The target is a DUF2283 domain-containing protein from Archaea.

Target sequence: MVKNYKFDYHHEVDSLFLYKKNGKSKGSVELGDLVFDFDYRLNLVGMQILNASSFIEEVSGEADVKELLKNLKKCEVKQTTNKNLMIIHITLTGIKKVQIPLTLPNIKYKSPSLAYA

Starting nanobody, numbered sequentially along the chain: QVQLQESGGGLVQAGGSLKLSCTASGLTSNIQVEGWFRQIARKKREFVASIRVRGGKTNYLDSVKGRFIISRDDAKNTLYLQMNSLKPEDTAVYYCAALVFIRGEGGSKTELYWGQGTQVTVSS

The two are predicted to dock like this:
């Protein structure tokens, strides 16, 4: 289930925010340079990537990611959840197409305190 | 929703030191990254240093590494830049900035807030 996300890139601080239109955030989970944003049912509604160009270059192996982010055209997010894991596959499209796979523990099986800010 | 106020600028001789401060007010609990930027006349604003509020990870412009130290006082909502071994080329207006995560009924967003700037002049 691939969904188009909206995006904001603050190139001055290299911060990328990806979000669902009208997503209602109730809490966040921070893991290093990643901030995951959840609604009251613990559905992902947004994701922030700090140091975004460096992070994406490292994970994807692609170059020139900062130029991609400054001129980004489309962001697609596919989320797959099993009992133990949440798999998030991000596709960024602009001057080229870059794919970013992320794997997280499934927060619906973790303490509720991790899902609230 | 976040207001930033710089202070501590001034005139200093080359080789000297200054410490800049930036006090944040308003909805400060959601500040994620803070940083210092500078603008030399007729040039683009350039990054100087940043600090991640959670965990304290720092980044520096290569030309200031070892001379400038960014830090925060969480209790005072104050960001600092200790500038040592100042050179005439460090002369600029220094701005603090804060990246803030904002939650609202219409959705969430991130915003980058800027201070008004403080002048640092390093004389030879």
């Amino acid at each position: 289930m691939v969904k188009n996300y909206k995006f904001d890139y603050h190139h001055e601080v290299d911060s990328l925010f990806l979000y669902k239109k009208n997503g209602k955030s109730k809490g966040s989970v921070e893991l290093g340079d990643l901030v995951f944003d959840f609604d009251y049912r613990l559905n992902l509604v947004g994701m922030q990537i700090l140091n975004a160009s460096s992070f994406i270059e490292e994970v994807s192996g692609e170059a020139d990611v900062k130029e991609l982010l400054k001129n980004l055209k489309k962001c697609e997010v596919k989320q797959t959840t099993n009992k133990n894991l949440m798999i998030i596959h991000i596709t960024l499209t602009g001057i080229k197409k870059v794919q970013i796979p992320l794997t997280l523990p499934n927060i619906k099986y973790k303490s509720p305190s991790l899902a609230y800010a | 929703q976040v207001q930033l106020q710089e202070s501590g600028g001034g005139l200093v001789q080359a080789g000297g030191s200054l410490k800049l401060s930036c006090t944040a007010s308003g909805l400060t609990s959601n500040i994620q990254v803070e940083g210092w930027f500078r603008q030399i006349a007729r040039k683009k604003r350039e990054f100087v240093a940043s600090i991640r509020v959670r965990g304290g990870k720092t980044n520096y412009l290569d030309s200031v590494k070892g001379r400038f130290i960014i830090s925060r006082d969480d209790a005072k909502n104050t960001l600092y830049l200790q500038m040592n071994s100042l050179k005439p080329e460090d002369t600029a207006v220094y701005y603090c900035a804060a990246l803030v995560f904002i939650r609202g009924e219409g959705g969430s967003k991130t915003e980058l807030y800027w201070g008004q700037g403080t002048q640092v002049t390093v004389s030879s």

All structures and outcomes here are computed predictions, and none comes from a binding experiment.

What happens if the binder goes from Q to V at position 32, in CDR1, where glutamine hydrogen-bonds to the target's Q48?

Result: The modelled interface deteriorates sharply, leaving no reliable pose. Valine's side chain cannot form hydrogen bonds, so this design probably depends on the link to Q48. The starting design remains the parent, the best so far and the base for the next mutation.

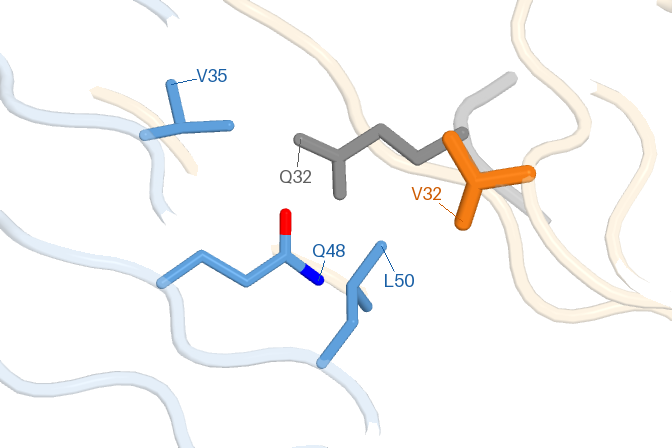
Q to V at position 32 near target V35, Q48 and L50, with the old side chain gray, the new one orange and target residues blue. Dashes in these pictures mark polar contacts in a single prediction; the text counts only contacts that most of the models share.

How does L to F at position 112 fare? This CDR3 leucine rests against the target's H10, E12 and V13.

Result: The variant is far less likely to bind, by the model, and cannot be placed with confidence. A rigid aromatic ring may be too bulky for the space leucine fills.

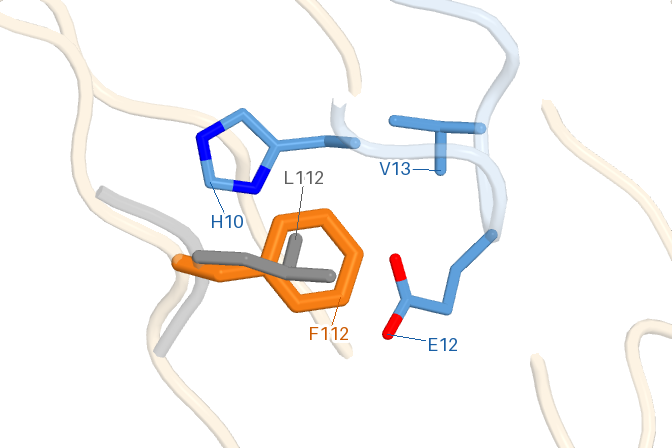
L to F at position 112, with target H10, E12 and V13.

What about T to S at position 110, also in CDR3? Threonine hydrogen-bonds to the target's H10 through both backbone and side chain, and lies against its F17.

Result: The modelled interface deteriorates severely, and no dependable pose emerges. Serine keeps the hydroxyl but lacks the methyl group, which probably supplies packing and helps orient that hydroxyl.

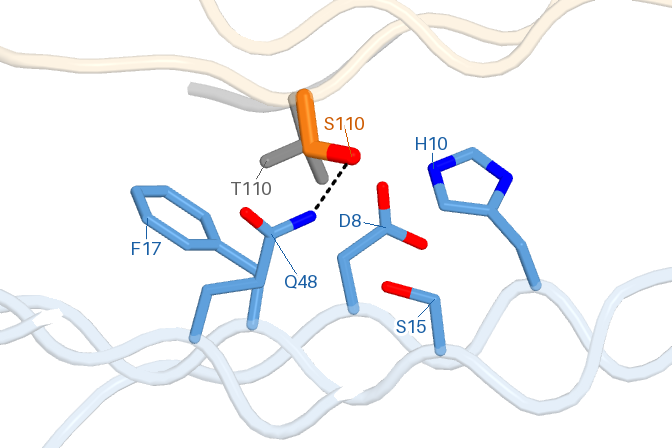
T to S at position 110, with target D8, H10, S15, F17 and Q48.

In CDR2, the binder's K57 forms a salt bridge with the target's D33. What does K to R at position 57 do?

Result: The modelled interface improves, and this variant becomes the parent. Arginine makes the same salt bridge. Its broad guanidinium group may meet the carboxylate more favorably, though the contacts show no difference that explains the gain.

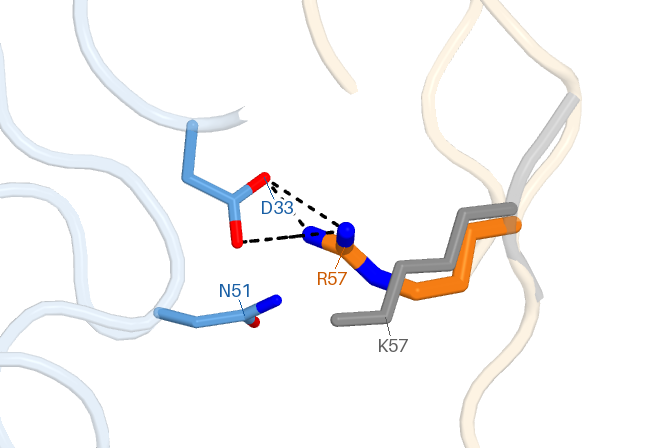
K to R at position 57, with target D33 and N51.

The parent's S108, in CDR3, touches the target's F17 and hydrogen-bonds to its D37. What follows from S to K at position 108?

Result: By the model, the variant is less likely to bind. Lysine forms a backbone hydrogen bond to D37 but no salt bridge, and the pose shifts. Binder R103 and E105 find new partners, while binder Q32, R52 and L99 lose hold of target Q48, L50 and H10, respectively. A long, charged side chain seems hard to accommodate in the original pose.

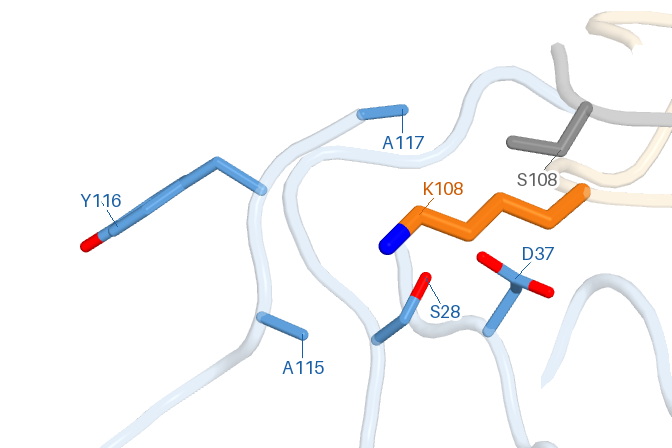
S to K at position 108, with the old binder laid onto the new pose and target S28, D37, A115, Y116 and A117 drawn.

Next door, the binder's G107 only grazes the target's G23. How does G to Y at position 107 turn out?

Result: There is a large deterioration in the modelled interface. Tyrosine reaches target Y19, but binder L99 leaves target S15, and binder R103 leaves target S25 and S28. The loop may need glycine's flexibility to seat its other residues.

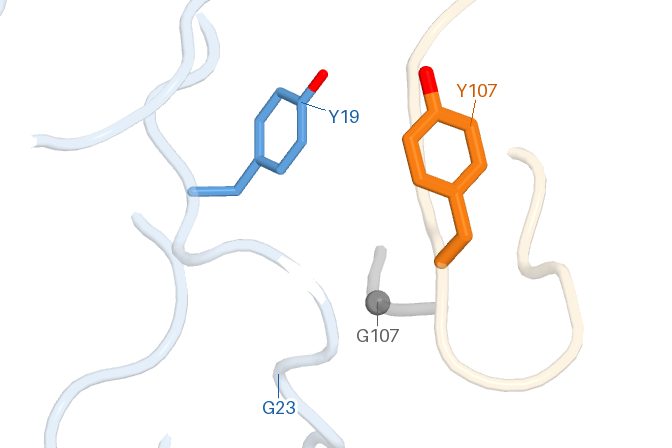
G to Y at position 107, with target Y19 and G23.

What does Q to V at position 32 do in the parent that carries R57? Here, too, the glutamine hydrogen-bonds to the target's Q48.

Result: The variant is much less likely to bind, by the model, and has no trustworthy pose. The likely cause is again the loss of a hydrogen bond that this parent uses.

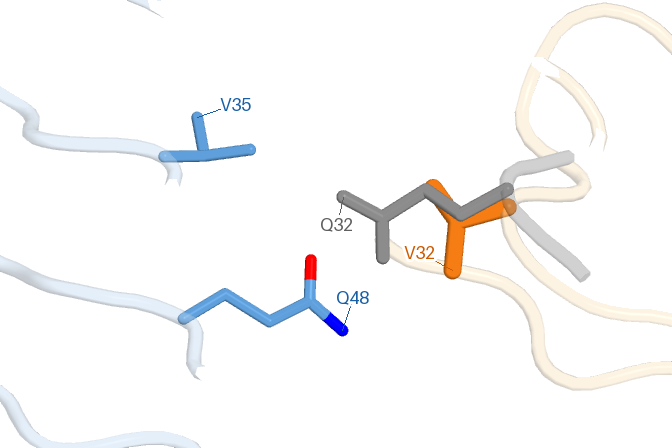
Q to V at position 32, with target V35 and Q48.

The binder's R54, in CDR2, lies along the target's E30 and forms a salt bridge with it. What comes of R to D at position 54?

Result: The modelled interface deteriorates drastically, with no convincing placement of the binder. Aspartate puts a negative charge near the glutamate, presumably turning attraction into repulsion.

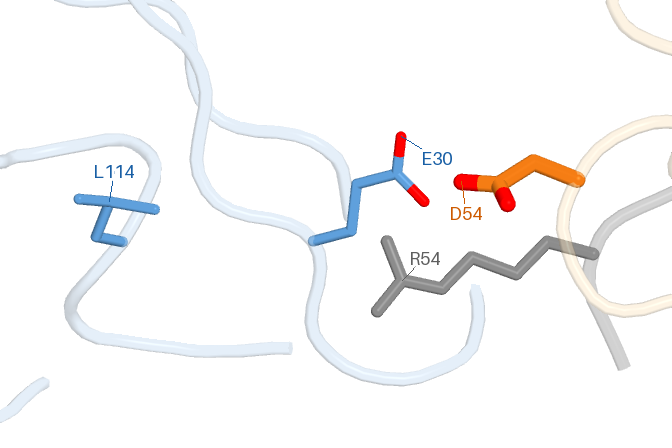
R to D at position 54, with target E30 and L114.

How about S to I at position 108, replacing the serine that contacts the target's F17 and D37 with a hydrophobic side chain?

Result: This variant is less likely to bind, by the model. Isoleucine sits against target F17 and V45 but gives up the hydrogen bond to D37. Binder L99 also loses target S15, and binder T110 loses its backbone bond to target H10. The added packing appears too modest to repay these losses.

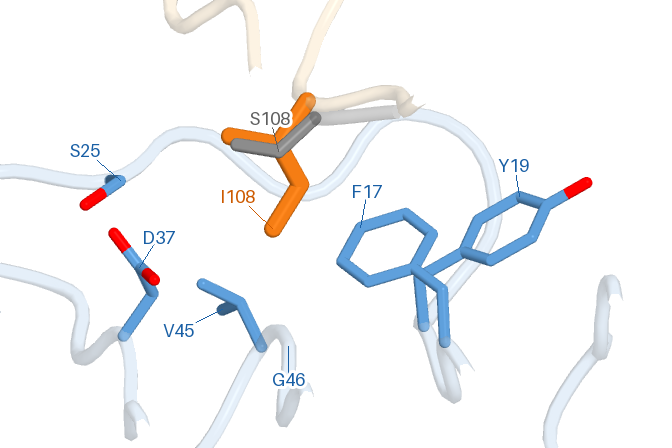
S to I at position 108, with target F17, Y19, S25, D37, V45 and G46.

What if R to N at position 52 is combined with S to F at position 108? In CDR2, R52 forms salt bridges with the target's E30 and D33, bonds to its G32 backbone and touches its L50. S108 still contacts target F17 and D37.

Result: Together they improve the modelled interface, and the double mutant becomes the parent. N52 hydrogen-bonds to target D33 and N51 and stays against L50, while binder R57 gains contact with N51. F108 spreads across target F17, Y19, G23, S25, D37, V45 and G46. Binder Q32 loses its bond to target Q48, and binder L99 and R103 part from target S15 and S25. The ring plausibly covers a surface that isoleucine only partly reaches, but neither mutation is tried alone, so the credit cannot be divided.

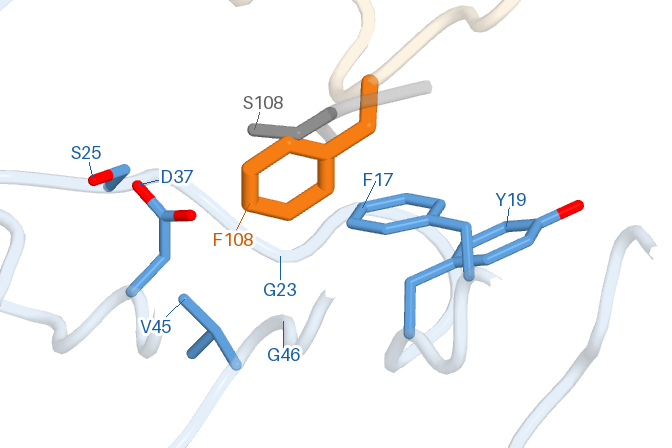
S to F at position 108, with target F17, Y19, G23, S25, D37, V45 and G46.

How does the new parent respond to R to S at position 54 together with R to K at position 103? R54 pairs with the target's E30 and bonds to its G32 backbone, while R103, in CDR3, forms a salt bridge with its D37.

Result: The pair makes the design far less likely to bind, by the model. S54 manages only a hydrogen bond to E30, and binder N52 loses its bond to target N51. K103 keeps the D37 salt bridge and adds a hydrogen bond to target S28. Position 54 is the likelier culprit, although the mutations are not separated.

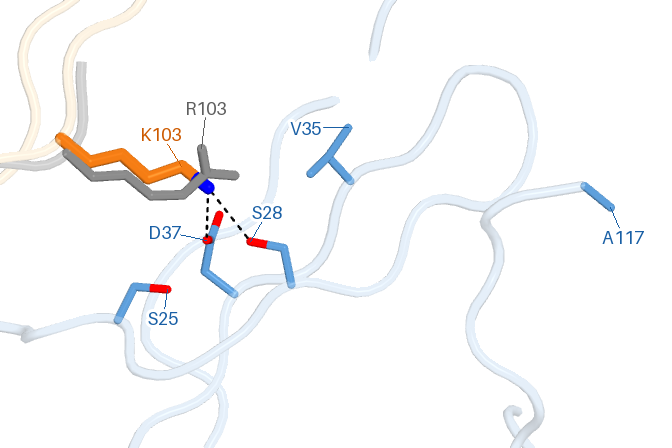
R to K at position 103, with target S25, S28, V35, D37 and A117.

What does Q to V at position 32 do in this parent, where the glutamine makes only slight contact with the target's Q48?

Result: The modelled interface improves, and the variant takes over as parent. Valine merely brushes target F17, Q48 and L50, so new packing explains little. With the Q48 hydrogen bond already gone, the mutation probably has little to cost, and a small nonpolar group may suit these surroundings better than an unpaired amide. The same mutation can have opposite effects in different parents.

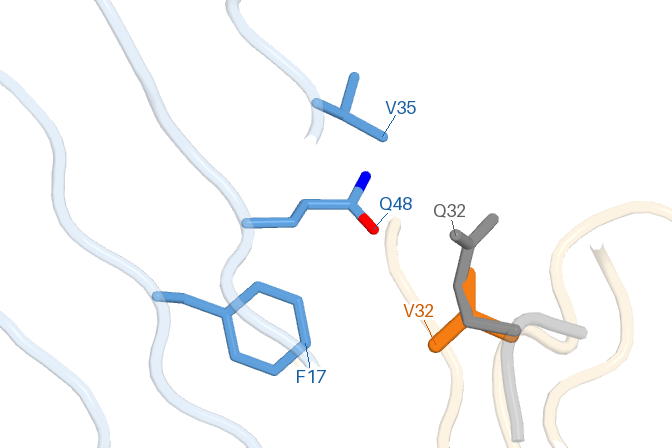
Q to V at position 32, with target F17, V35 and Q48.

In CDR3, the binder's L99 nestles against the target's H10, V13 and F17. What is the effect of L to P at position 99?

Result: A steep deterioration of the modelled interface follows. Proline touches target V13, S15 and F17 but not H10. Binder F101 and R103 pick up contacts, while binder N52, R54 and T110 lose hydrogen bonds to target N51, G32 and H10, respectively. Proline's constrained backbone may reshape the loop and disturb the fit well beyond its own site.

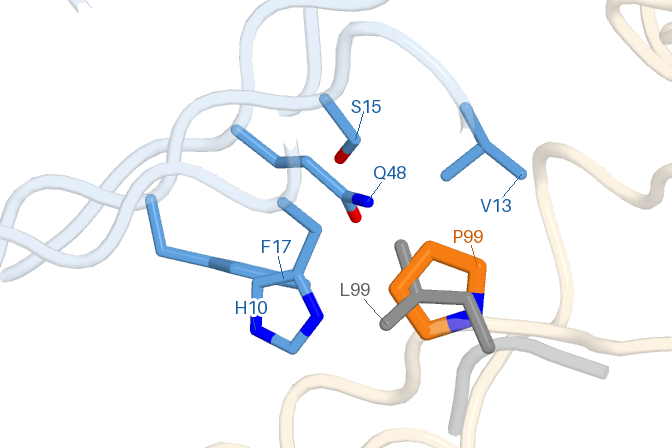
L to P at position 99, with target H10, V13, S15, F17 and Q48.

The binder's R57 now touches the target's N51 as well as pairing with its D33. What happens on going back, R to K at position 57?

Result: The modelled interface is essentially unchanged, and the parent keeps arginine. Lysine makes the same contacts. Arginine's earlier advantage seems to depend on the surrounding residues, and here either positive side chain serves.

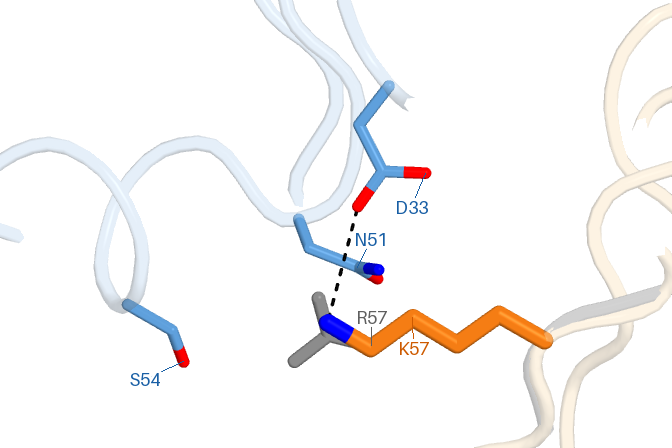
R to K at position 57, with target D33, N51 and S54.

And R to K at position 54? This arginine forms a salt bridge with the target's E30 and hydrogen-bonds to the backbone of its G32 and L34.

Result: The model makes this variant less likely to bind. Lysine preserves the salt bridge but not the backbone bonds, and binder N52 loses its bond to target N51. Charge appears to be only part of the job, since arginine's forked tip can donate hydrogen bonds in several directions at once.

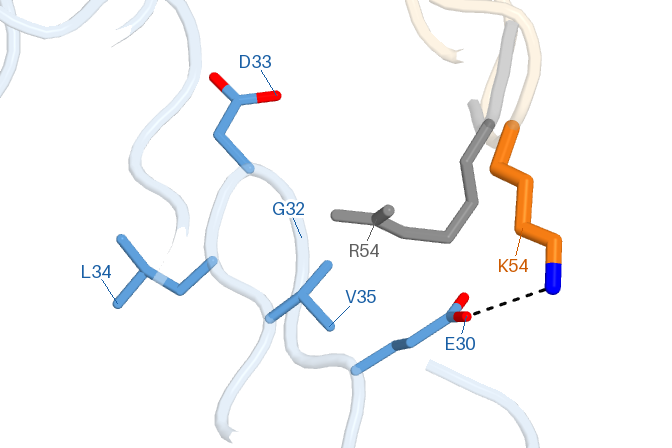
R to K at position 54, with target E30, G32, D33, L34 and V35.

How does R to S at position 54 fare alongside T to S at position 110? R54 holds the target's E30, G32 and L34, while T110 hydrogen-bonds to its D8 and H10 and presses against H10 and F17.

Result: The modelled interface deteriorates greatly. S54 is left with a hydrogen bond to E30, and the bond from binder N52 to target N51 disappears. S110 keeps its bonds to D8 and H10 but loses the packing. Both mutations could contribute, given the earlier variants at these positions.

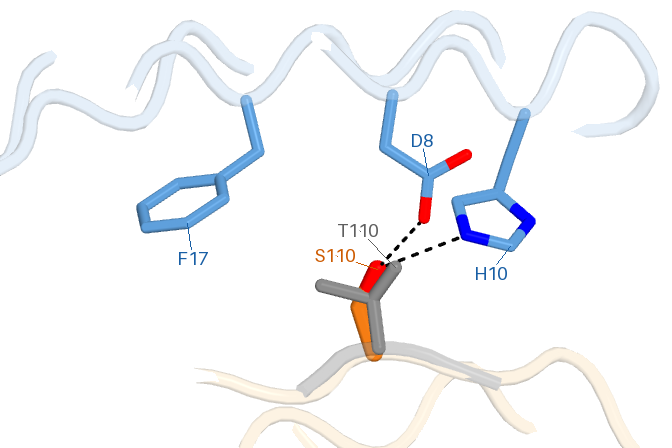
T to S at position 110, with target D8, H10 and F17.

What about T to L at position 110, putting a larger, nonpolar residue where threonine meets the target's D8, H10 and F17?

Result: This variant is far less likely to bind, by the model. Leucine retains the packing against H10 and F17 but loses the hydrogen bonds. Taken with the serine variants, this suggests that the site needs both threonine's hydroxyl and its methyl group.

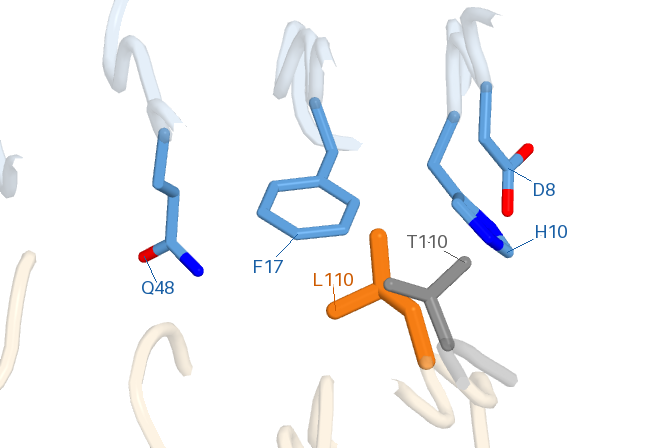
T to L at position 110, with target D8, H10, F17 and Q48.

What comes of G to T at position 106 with F to G at position 108, both in CDR3? G106 skims the target's N22, while F108 covers its Y19, S25, D37, V45 and G46.

Result: The modelled interface deteriorates heavily, and the parent stands. T106 lightly touches target K20, N22 and G23, and G108 only grazes target F17. Binder G107 gains a backbone-to-backbone bond with target G23, but binder N52 loses its bond to target N51. Removing the ring probably does most of the damage, though the threonine may share the blame.

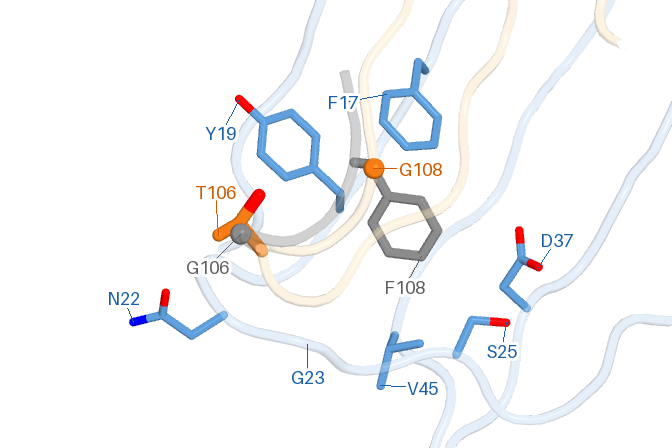
F to G at position 108 and G to T at position 106, with target F17, Y19, N22, G23, S25, D37 and V45.

The best design overall carries Q to V at position 32, R to N at position 52, K to R at position 57 and S to F at position 108. By the model, it is far more likely to bind than the starting nanobody, and its interface is predicted with confidence.

Best design: QVQLQESGGGLVQAGGSLKLSCTASGLTSNIVVEGWFRQIARKKREFVASINVRGGRTNYLDSVKGRFIISRDDAKNTLYLQMNSLKPEDTAVYYCAALVFIRGEGGFKTELYWGQGTQVTVSS

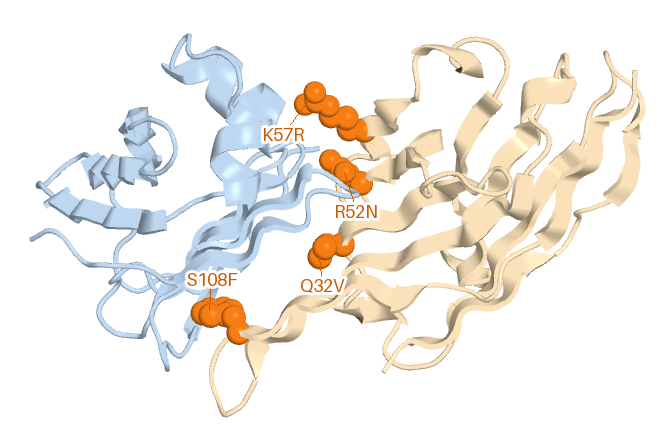
The whole final complex, with the target pale blue, the binder pale orange and the side chains that differ from the start as orange spheres.

Against this target, the predictions favor a polar CDR2 facing the acidic E30 and D33. Binder position 54 does best with arginine, which reaches both E30 and the nearby target backbone. Position 57 takes either arginine or lysine opposite D33, and N52 and N59 add hydrogen bonds to target N51.

In CDR3, the predictions favor hydrophobic packing across the target's strands, edged by polar contacts. Binder L99 and F101 lie against target F17, R103 pairs with target D37, T110 both bonds and packs at target H10, and L112 meets target E12. Phenylalanine at position 108, introduced together with N52, covers the patch around target Y19 and V45. Outside these loops, binder V33 and framework F37 rest against target V13. Position 32 favors glutamine while it bonds to target Q48, and valine once that bond is gone.

The predictions argue against a negative or short side chain at binder position 54, proline at 99, aromatic bulk at 107 or 112, lysine or isoleucine at 108, and any replacement at 110 that sacrifices either the hydrogen bonds or the packing.